# Fitting a nanobody to a loop-rich surface of serine acetyltransferase

This site on serine acetyltransferase from Pseudomonadota posed a mixed chemical problem. Built mostly from loops, it set charged side chains and exposed backbone beside aromatic and aliphatic patches. A binder had to cover the nonpolar surface while replacing the water it stripped from the polar groups.

Target sequence: MAPVLLYRFGSITSNFKIYPLGSLFSLLNRLLFGIEISRFCKIGPGLCIPHPMGVIIGANSIGSNCIIFQGVTIGSKEIDFPVIRKLRPTIGNNVVIGAGAKILGGIYIADDTTIGANAVVTRDILEGGFTYVGIPATRLENND

Starting nanobody (VHH): EVQLVESGGGLVQAGGSLRLSCVASGIDIEDEALAWYRQPPGNERDWVATIYRESTAYADSVKGRFTVSRDNAKNTLYLQMNSLEPEDTATYYCWDGIANIWGQGTLVTVSS

In silico complex, binder last:
């Protein structure tokens, strides 16, 4: 995915402390795809962003094989310029984040979690394998 | 090199208690998401408990009996297991969910 590629170039420039080039890659992502990805976020392999419009990724890290739909915001609840890592989310592996969802604060999202469209997640999700929906997000229980 | 090493397993009678330890090296556990899993003989690995900063969560089968905790100064994760039952027999593993590192496991056997 081209936005992820631009992010990875931006991440490389940050690793080598060539920050003006990293900012250029972030600007290109915004202009070309309508997406913002923090160049300091560590993103594992296999990230899929089917519709990048309006996606903002300000997490500390995102694990492997995640799917992030359009209009998703991942970031701190508070202004953290410069970046304050303990105020930003950490996302596990195989997480699916539905369109328009907001994942906010210094929270952890466990592997294999599904976040429903437009859900607002502000609390840790420590047990994976479940779907969370609503505002505020709560675990969707199976019905018989 | 990041390593997690479990200890404290053993044989205990039903109703008894054990405390498992998981010592981390090569990583500071303070901001890690740390979990305990267990694998009963011949079965799949099941989630037991997770701790992240001040938040904890437990599998329904262990709520009220098990307590996960950590000591950041000793870089150690703990699992206090009380009121043990024969179905708690398993190899217990610690896991760092952010670093994706597993320990080698420690065997707990609960006899009736």
């Amino acid at each position: 995915m081209a936005p992820v590629l631009l992010y990875r170039f931006g991440s490389i420039t940050s690793n080598f402390k060539i920050y003006p080039l990293g900012s250029l890659f972030s600007l290109l992502n915004r202009l070309l795809f309508g997406i913002e990805i923090s160049r300091f976020c560590k993103i594992g392999p296999g990230l899929c962003i089917p519709h990048p419009m309006g996606v903002i990724i300000g997490a500390n890290s995102i694990g492997s094989n995640c799917i992030i739909f359009q209009g998703v915001t991942i970031g701190s609840k508070e202004i953290d310029f410069p970046v304050i890592r303990k105020l930003r989310p950490t996302i596990g592996n195989n997480v699916v984040i539905g369109a328009g969802a907001k994942i906010l604060g210094g929270i952890y999202i466990a592997d294999d979690t599904t976040i429903g469209a437009n859900a607002v997640v502000t609390r840790d999700i420590l047990e994976g394998g479940f779907t969370y929906v609503g505002i505020p997000a709560t675990r969707l229980e199976n019905n018989d | 090199e990041v390593q997690l090493v479990e200890s404290g397993g053993g044989l205990v009678q039903a109703g008894g208690s054990l405390r498992l330890s998981c010592v981390a090296s090569g990583i500071d556990i303070e901001d890690e998401a740390l979990a305990w899993y267990r694998q009963p003989p011949g079965n799949e690995r099941d989630w037991v408990a997770t701790i992240y900063r001040e938040s904890t969560a437990y599998a329904d089968s262990v709520k009220g009996r098990f307590t996960v905790s950590r000591d950041n100064a000793k870089n150690t994760l703990y699992l206090q297991m009380n009121s043990l039952e024969p179905e708690d027999t398993a190899t217990y593993y610690c896991w760092d969910g952010i670093a994706n590192i597993w320990g080698q496991g420690t065997l707990v056997t609960v006899s009736s």

Every structure and binding outcome here was computed, and none was measured. Numbering runs sequentially along each chain rather than by an antibody scheme, and residues belong to the binder unless assigned to the target.

At the start, Ala33, Tyr52 and Ile98 gathered around target Tyr108. In CDR2, Ser55 hydrogen-bonded to target Asp124, while Thr50 and Arg53 bonded to target backbone. Trp47 lay against target Glu127, and Trp95 against target Asp111. Each candidate was made from, and compared with, the current lead.

## Tyr52 to Met, Ser55 to Val, Trp95 to Tyr

These swaps were predicted to destabilize the complex greatly. They removed the CDR2 ring resting on target Ile107 and Tyr108 and the hydroxyl bonded to target Asp124, and shrank the CDR3 aromatic beside target Asp111. No reliable pose emerged, so the new contacts were unknown, and the starting design stayed.

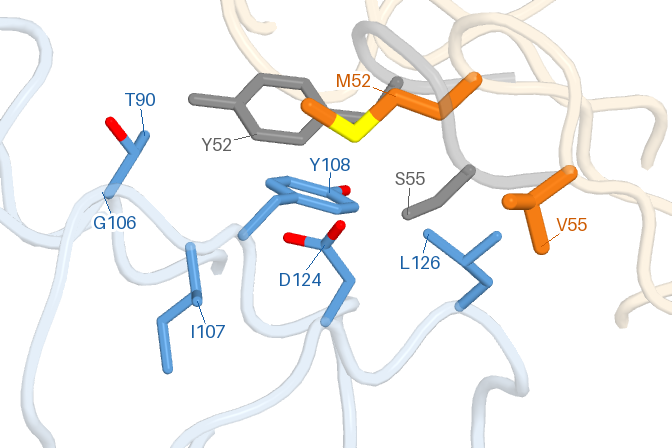
Tyr52 to Met and Ser55 to Val near target Ile107, Tyr108 and Asp124, with old side chains gray, new ones orange and target residues blue. These views use one predicted model apiece and draw its polar contacts as dashes; the text follows the consensus of the predictions, so the two can differ.

## Tyr52 to Lys, Ser55 to Arg, Ala99 to Pro

The modelled interface improved with these swaps, and the candidate became the current lead. Lys52 traded tyrosine's packing for a salt bridge with target Asp124 and a hydrogen bond to the backbone of target Gly106. Arg55 bonded to the backbone of target Asp124 and lay against target Leu126, while Pro99 in CDR3 only grazed target Lys42.

The pose shifted, costing Thr50 and Arg53 their bonds to the backbone of target Leu126 and Lys86, respectively. Pairing a positive charge with the aspartate plausibly outweighed those losses, although no swap was tested alone.

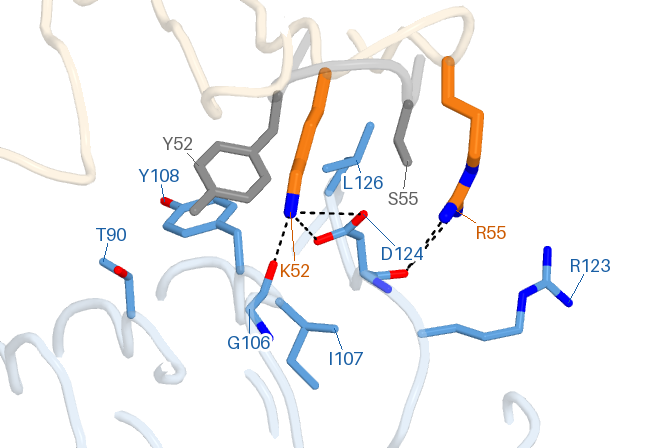
Tyr52 to Lys and Ser55 to Arg near target Gly106, Asp124 and Leu126.

## Arg55 to Leu, Gly97 to Phe

Predicted affinity decreased sharply for this pair. Leucine's side chain could not reproduce the Arg55 bond to target Asp124, and phenylalanine added bulk where CDR3 had skimmed target Asn60, Ser61 and Thr90. Either might have mattered, but the model could not place the binder with confidence.

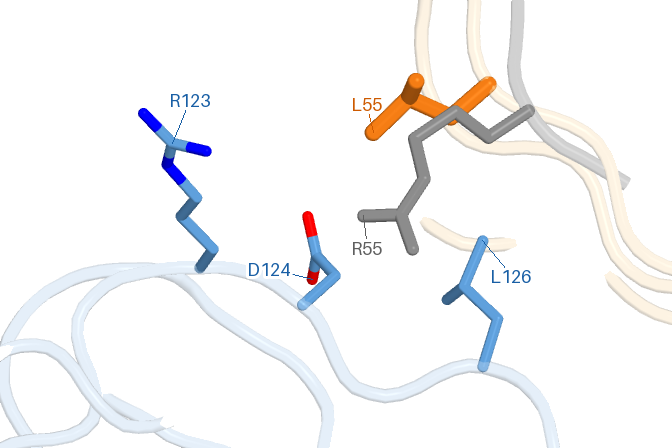
Arg55 to Leu beside target Arg123, Asp124 and Leu126.

## Glu32 to Asn, Lys52 to Arg, Arg55 to Ser

By the model, this candidate was far less likely to bind. Arg52 kept lysine's links to target Gly106 and Asp124, but Ser55 lost arginine's backbone bond, and Asn32 in CDR1 gave up a faint contact with target Lys86. In the shifted pose, Thr50 left target Tyr108 and Ala57 left target Glu127. A salt bridge at position 52 was apparently not enough.

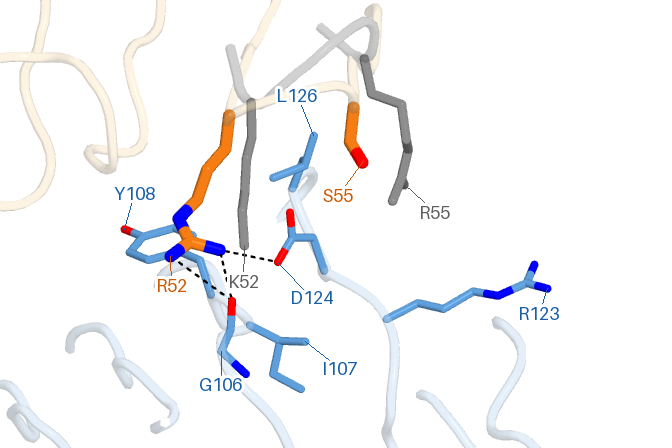
Lys52 to Arg and Arg55 to Ser with target Gly106, Tyr108 and Asp124.

## Ile29 to Leu, Asn100 to Arg

This pair was predicted to boost binding, and both swaps were carried forward. Asn100 in CDR3 had merely brushed target Ser61. Arg100 packed against it, hydrogen-bonded to it and also bonded to the backbone of target Ile91. Position 29 in CDR1 made no lasting contact in either form. Arginine's reach and multiple donors offered the likelier explanation, though an indirect effect of Leu29 remained possible.

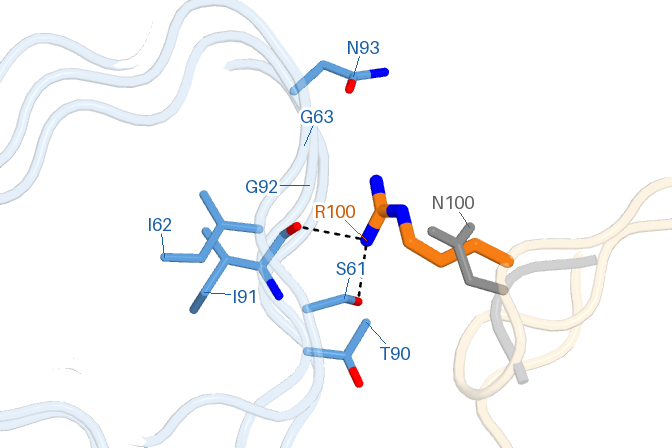
Asn100 to Arg beside target Ser61, Thr90 and Ile91.

## Ala33 to Ser, Ile98 to Val

The modelled interface deteriorated severely with these swaps. Ala33 in CDR1 had rested on target Tyr108, and the Ile98 backbone in CDR3 had bonded to target Asn60 and Arg85. A hydroxyl may have suited the ring poorly, or valine may have altered the loop, but there was no dependable pose to inspect.

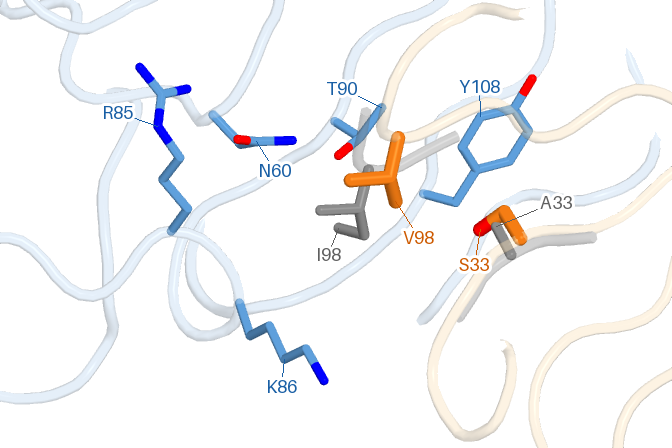
Ile98 to Val and Ala33 to Ser among target Asn60, Arg85 and Tyr108.

## Thr50 to Asp, Ala57 to Lys

Adding these two charges to CDR2 was predicted to diminish binding greatly. Both original residues had covered target Leu126, and Ala57 also met target Glu127. The candidate's placement was uncertain, but the cost of dehydrating charged groups beside a leucine was a reasonable suspect.

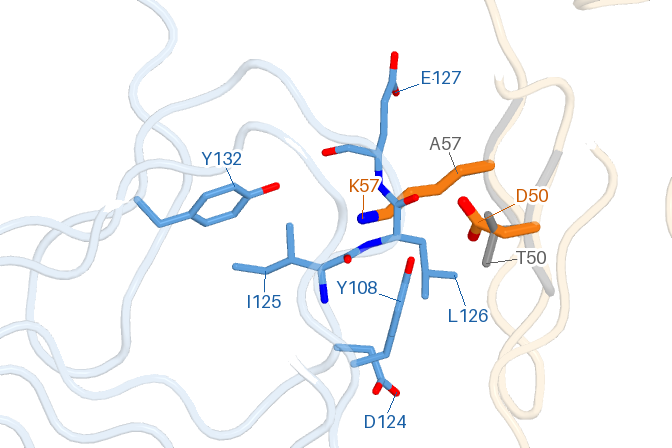
Thr50 to Asp and Ala57 to Lys, overlaid on the current lead's pose near target Leu126 and Glu127.

## Arg55 to Ser, Arg100 to Asn

Restoring these two starting residues decreased predicted affinity. Ser55 lost the backbone bond to target Asp124, and Asn100 still touched target Ser61 but made neither of arginine's hydrogen bonds. Elsewhere, Glu32 lost a salt bridge with target Lys86 and Ile98 its bond to target Asn60. A new bond from the Gly97 backbone to target Ser61 apparently did not compensate.

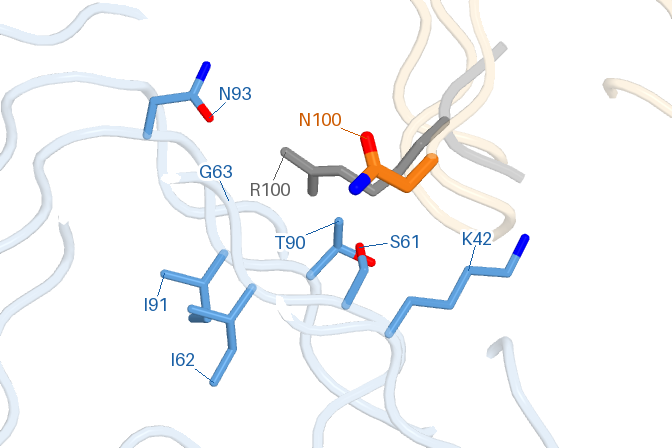
Arg100 to Asn near target Ser61 and Ile91.

## Gly97 to Asn, Arg100 to Lys

These CDR3 swaps were predicted to destabilize the complex. Asn97 gained packing against target Thr90 and Tyr108, but Lys100 only skimmed the residues arginine had bonded to. Backbone bonds from Glu30 to target Lys86 and from Ile98 to target Asn60 also disappeared. This suggested that position 100 needed arginine's hydrogen-bonding geometry more than charge alone.

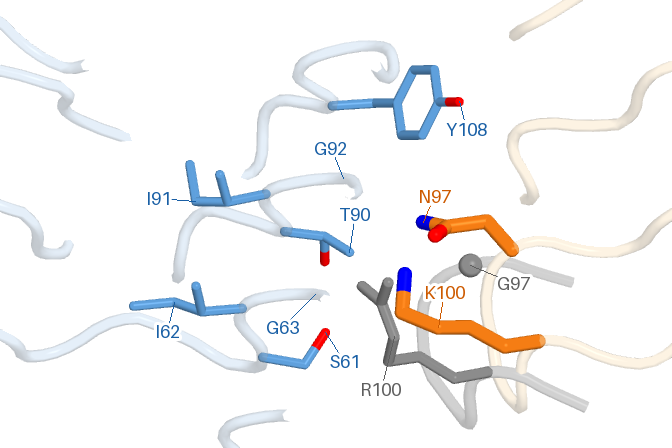
Arg100 to Lys and Gly97 to Asn with target Ser61, Thr90, Ile91 and Tyr108.

## Asp28 to Lys, Glu32 to Thr, Arg55 to Tyr

The model judged this candidate much less likely to bind. Target Lys86 had engaged the Asp28 backbone and the Glu32 carboxylate, while Arg55 had held target Asp124. A more positive CDR1 might have repelled that lysine, but without a trustworthy pose the cause stayed open.

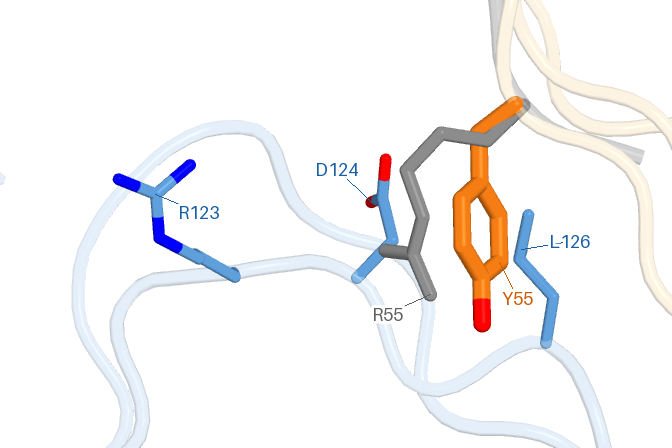
Arg55 to Tyr beside target Arg123, Asp124 and Leu126.

## Glu32 to Asp, Lys52 to Tyr

Predicted affinity fell steeply with these swaps. Tyr52 returned to target Ile107 and Tyr108, giving up lysine's polar links. The shorter Asp32 lost target Lys86, which paired with Asp31 as the pose shifted, and Arg55 lost its backbone bond. Aromatic packing seemed a poor substitute for the network around target Asp124.

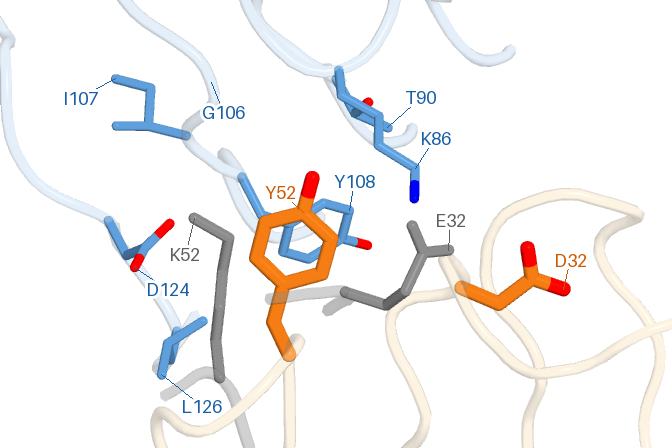
Lys52 to Tyr and Glu32 to Asp near target Lys86, Ile107, Tyr108 and Asp124.

## Ala33 to Asn, Tyr58 to Lys

Together, these swaps made the modelled interface deteriorate greatly. Asn33 still lay on target Tyr108, but Trp95 lost its contact with that ring, and the Glu30 and Ile98 backbone bonds went too. Lys58 in CDR2 dropped a slight contact with target Glu127. As with serine earlier, a larger, more polar residue at position 33 may have fitted badly.

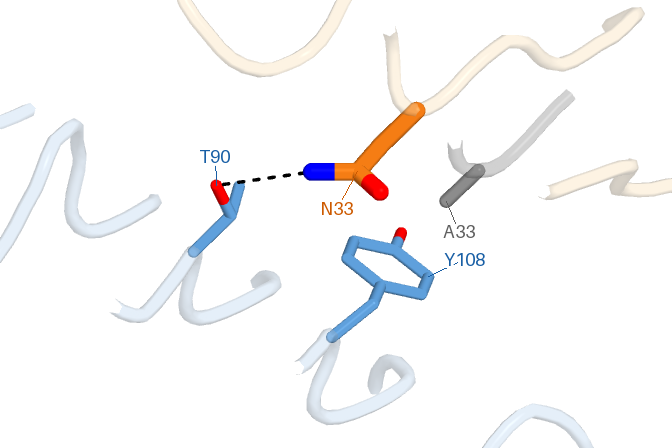
Ala33 to Asn beside target Thr90 and Tyr108.

## Lys52 to Leu, Arg100 to Tyr

This pair was predicted to diminish binding drastically. Leucine had no side-chain donor or charge for target Gly106 and Asp124, and tyrosine lacked the multiple donors with which arginine had spanned target Ser61 and Ile91. No convincing pose was found, perhaps because two polar anchors went at once.

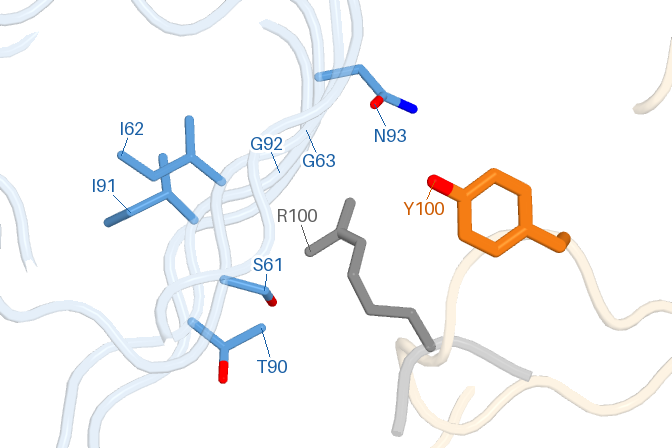
Arg100 to Tyr, overlaid on the current lead's pose near target Ser61 and Ile91.

## Lys52 to His, Ala57 to Ile, Pro99 to Gln

A large destabilization of the complex was predicted for this candidate. His52 hydrogen-bonded to target Asp124 and touched target Ile107, but lacked the salt bridge and the bond to target Gly106. Ile57 kept target Leu126 while losing target Glu127, and Gln99 found no stable partner. Glu30 and Glu32 also lost their links to target Lys86. Histidine, shorter and mostly neutral, probably replaced lysine poorly.

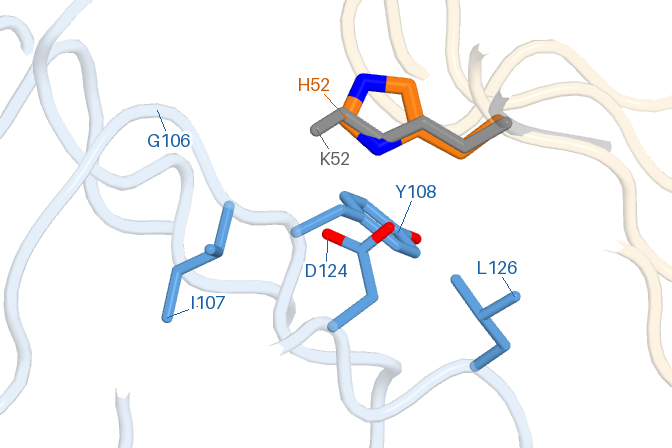
Lys52 to His with target Gly106, Ile107 and Asp124.

## Arg55 to Met, Thr56 to Ala, Gly97 to Val

With these swaps, the nanobody was less likely to bind, by the model. Met55 lost the bond to target Asp124 and only grazed target Leu126, as position 56 did before and after. Val97 settled against target Thr90 and Tyr108, while the Glu30 backbone bond disappeared. The added packing seemingly did not repay the lost hydrogen bonds.

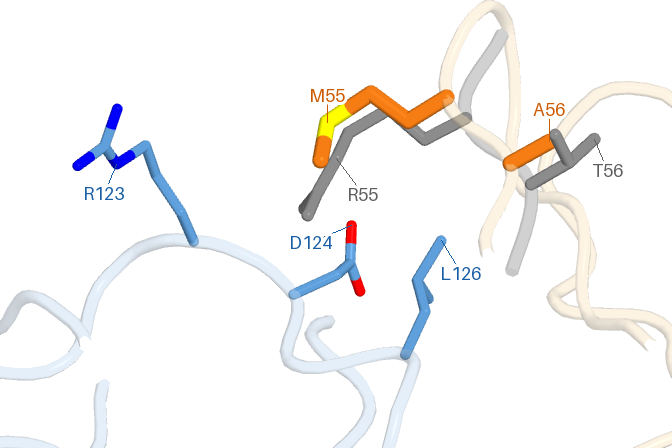
Arg55 to Met and Thr56 to Ala near target Asp124 and Leu126.

## Glu32 to Arg, Arg55 to Val

This combination greatly decreased predicted affinity. Arg32 reversed the charge that had paired with target Lys86 and made no lasting contact, while Val55 lay on target Leu126 without bonding to target Asp124. Gly97 gained a backbone bond to target Ser61, but Glu30 lost its own to target Lys86. Repulsion from that lysine may have compounded the loss of Arg55.

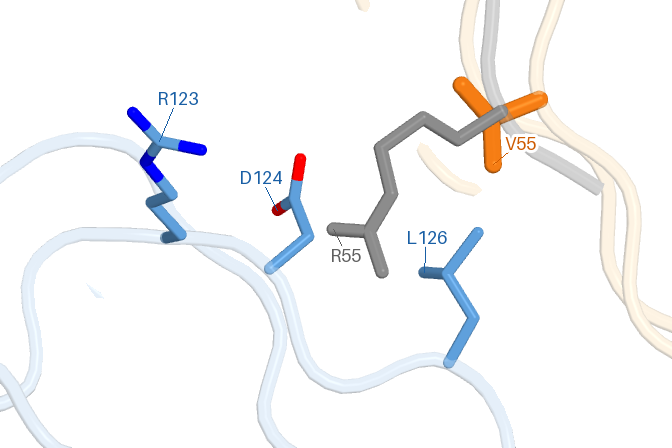
Arg55 to Val beside target Arg123, Asp124 and Leu126.

## Arg55 to Ala, Gly97 to His

The modelled interface deteriorated with this pair. Ala55 gave up target Asp124 and scarcely reached target Leu126, and the Glu30 backbone bond was lost again. His97 met target Thr90 and Tyr108, as asparagine and valine had. Position 97 thus appeared to have room for a side chain, though filling it never offset the accompanying loss of an arginine.

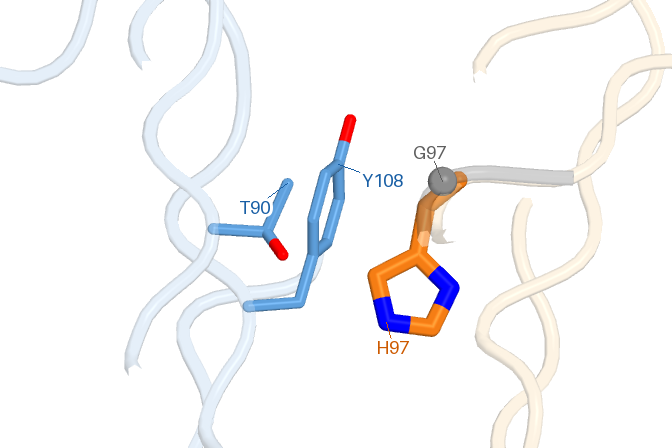
Gly97 to His beside target Thr90 and Tyr108.

## Glu32 to Gly, Leu34 to Met

These CDR1 swaps were predicted to stabilize the complex, and both were kept. Gly32 gave up the salt bridge to target Lys86, and position 34 had no steady contact before or after. Glu30 lost its backbone bond to that lysine, while the Gly97 backbone gained one to target Asn60. These contacts did not clearly explain the gain; altered loop flexibility or internal packing may have contributed.

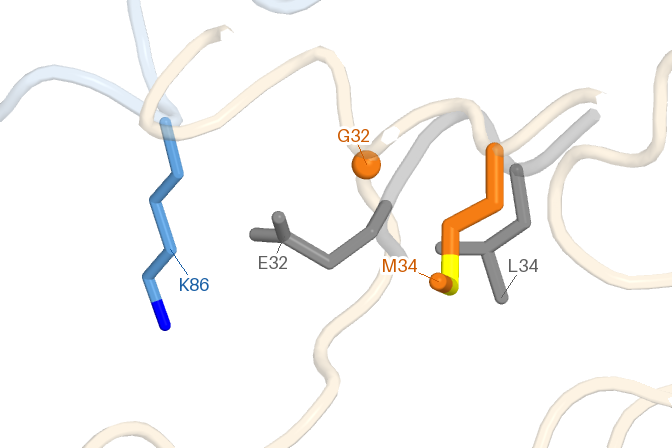
Glu32 to Gly and Leu34 to Met with target Lys86.

## The resulting design

That last candidate was the best overall, with a confidently modelled interface and a large predicted improvement over the start. It carried Ile29 to Leu, Glu32 to Gly, Leu34 to Met, Tyr52 to Lys, Ser55 to Arg, Ala99 to Pro and Asn100 to Arg.

Final sequence: EVQLVESGGGLVQAGGSLRLSCVASGIDLEDGAMAWYRQPPGNERDWVATIKRERTAYADSVKGRFTVSRDNAKNTLYLQMNSLEPEDTATYYCWDGIPRIWGQGTLVTVSS

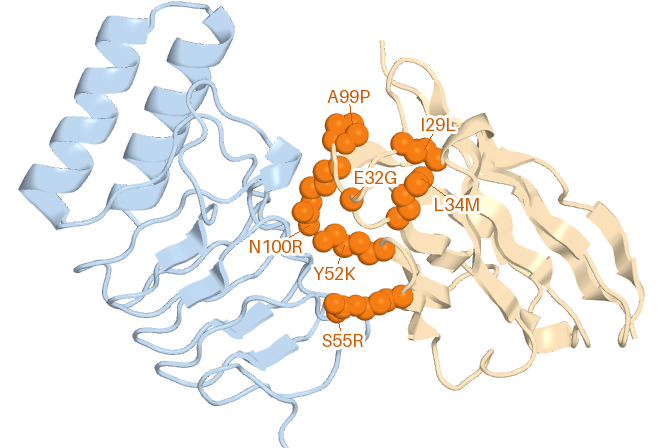
The whole final complex, with the target pale blue, the binder pale orange and side chains that differ from the start as orange spheres.

## What this target wants from a binder

The predictions favored two long, basic anchors: Lys52 for target Asp124 and the Gly106 backbone, and Arg100 for target Ser61 and the Ile91 backbone. They also favored Arg55, since every candidate replacing it fared worse, although in the final model it only packed against target Leu126.

Around these anchors, the favored surface was uncharged: small Ala33 and aromatic Trp95 on target Tyr108, Thr50 and Ala57 on target Leu126, and Trp47 on target Glu127. In CDR3, Ile98 lay along target Arg85 and Lys86, and the Gly97 and Pro99 backbones bonded to target Asn60 and Lys42, respectively. Tyr37 hydrogen-bonded to target Asp111. Target Lys86 ended with Glu30 as its acidic partner, and Glu32 was dispensable.

The predictions argued against neutral residues at 52 or 100, polar replacements at 33, charges at 50 and 57, and a more positive CDR1. Even candidates exchanging lysine and arginine at the anchors lost ground. Because swaps always came in groups, these single-position preferences remained inferences.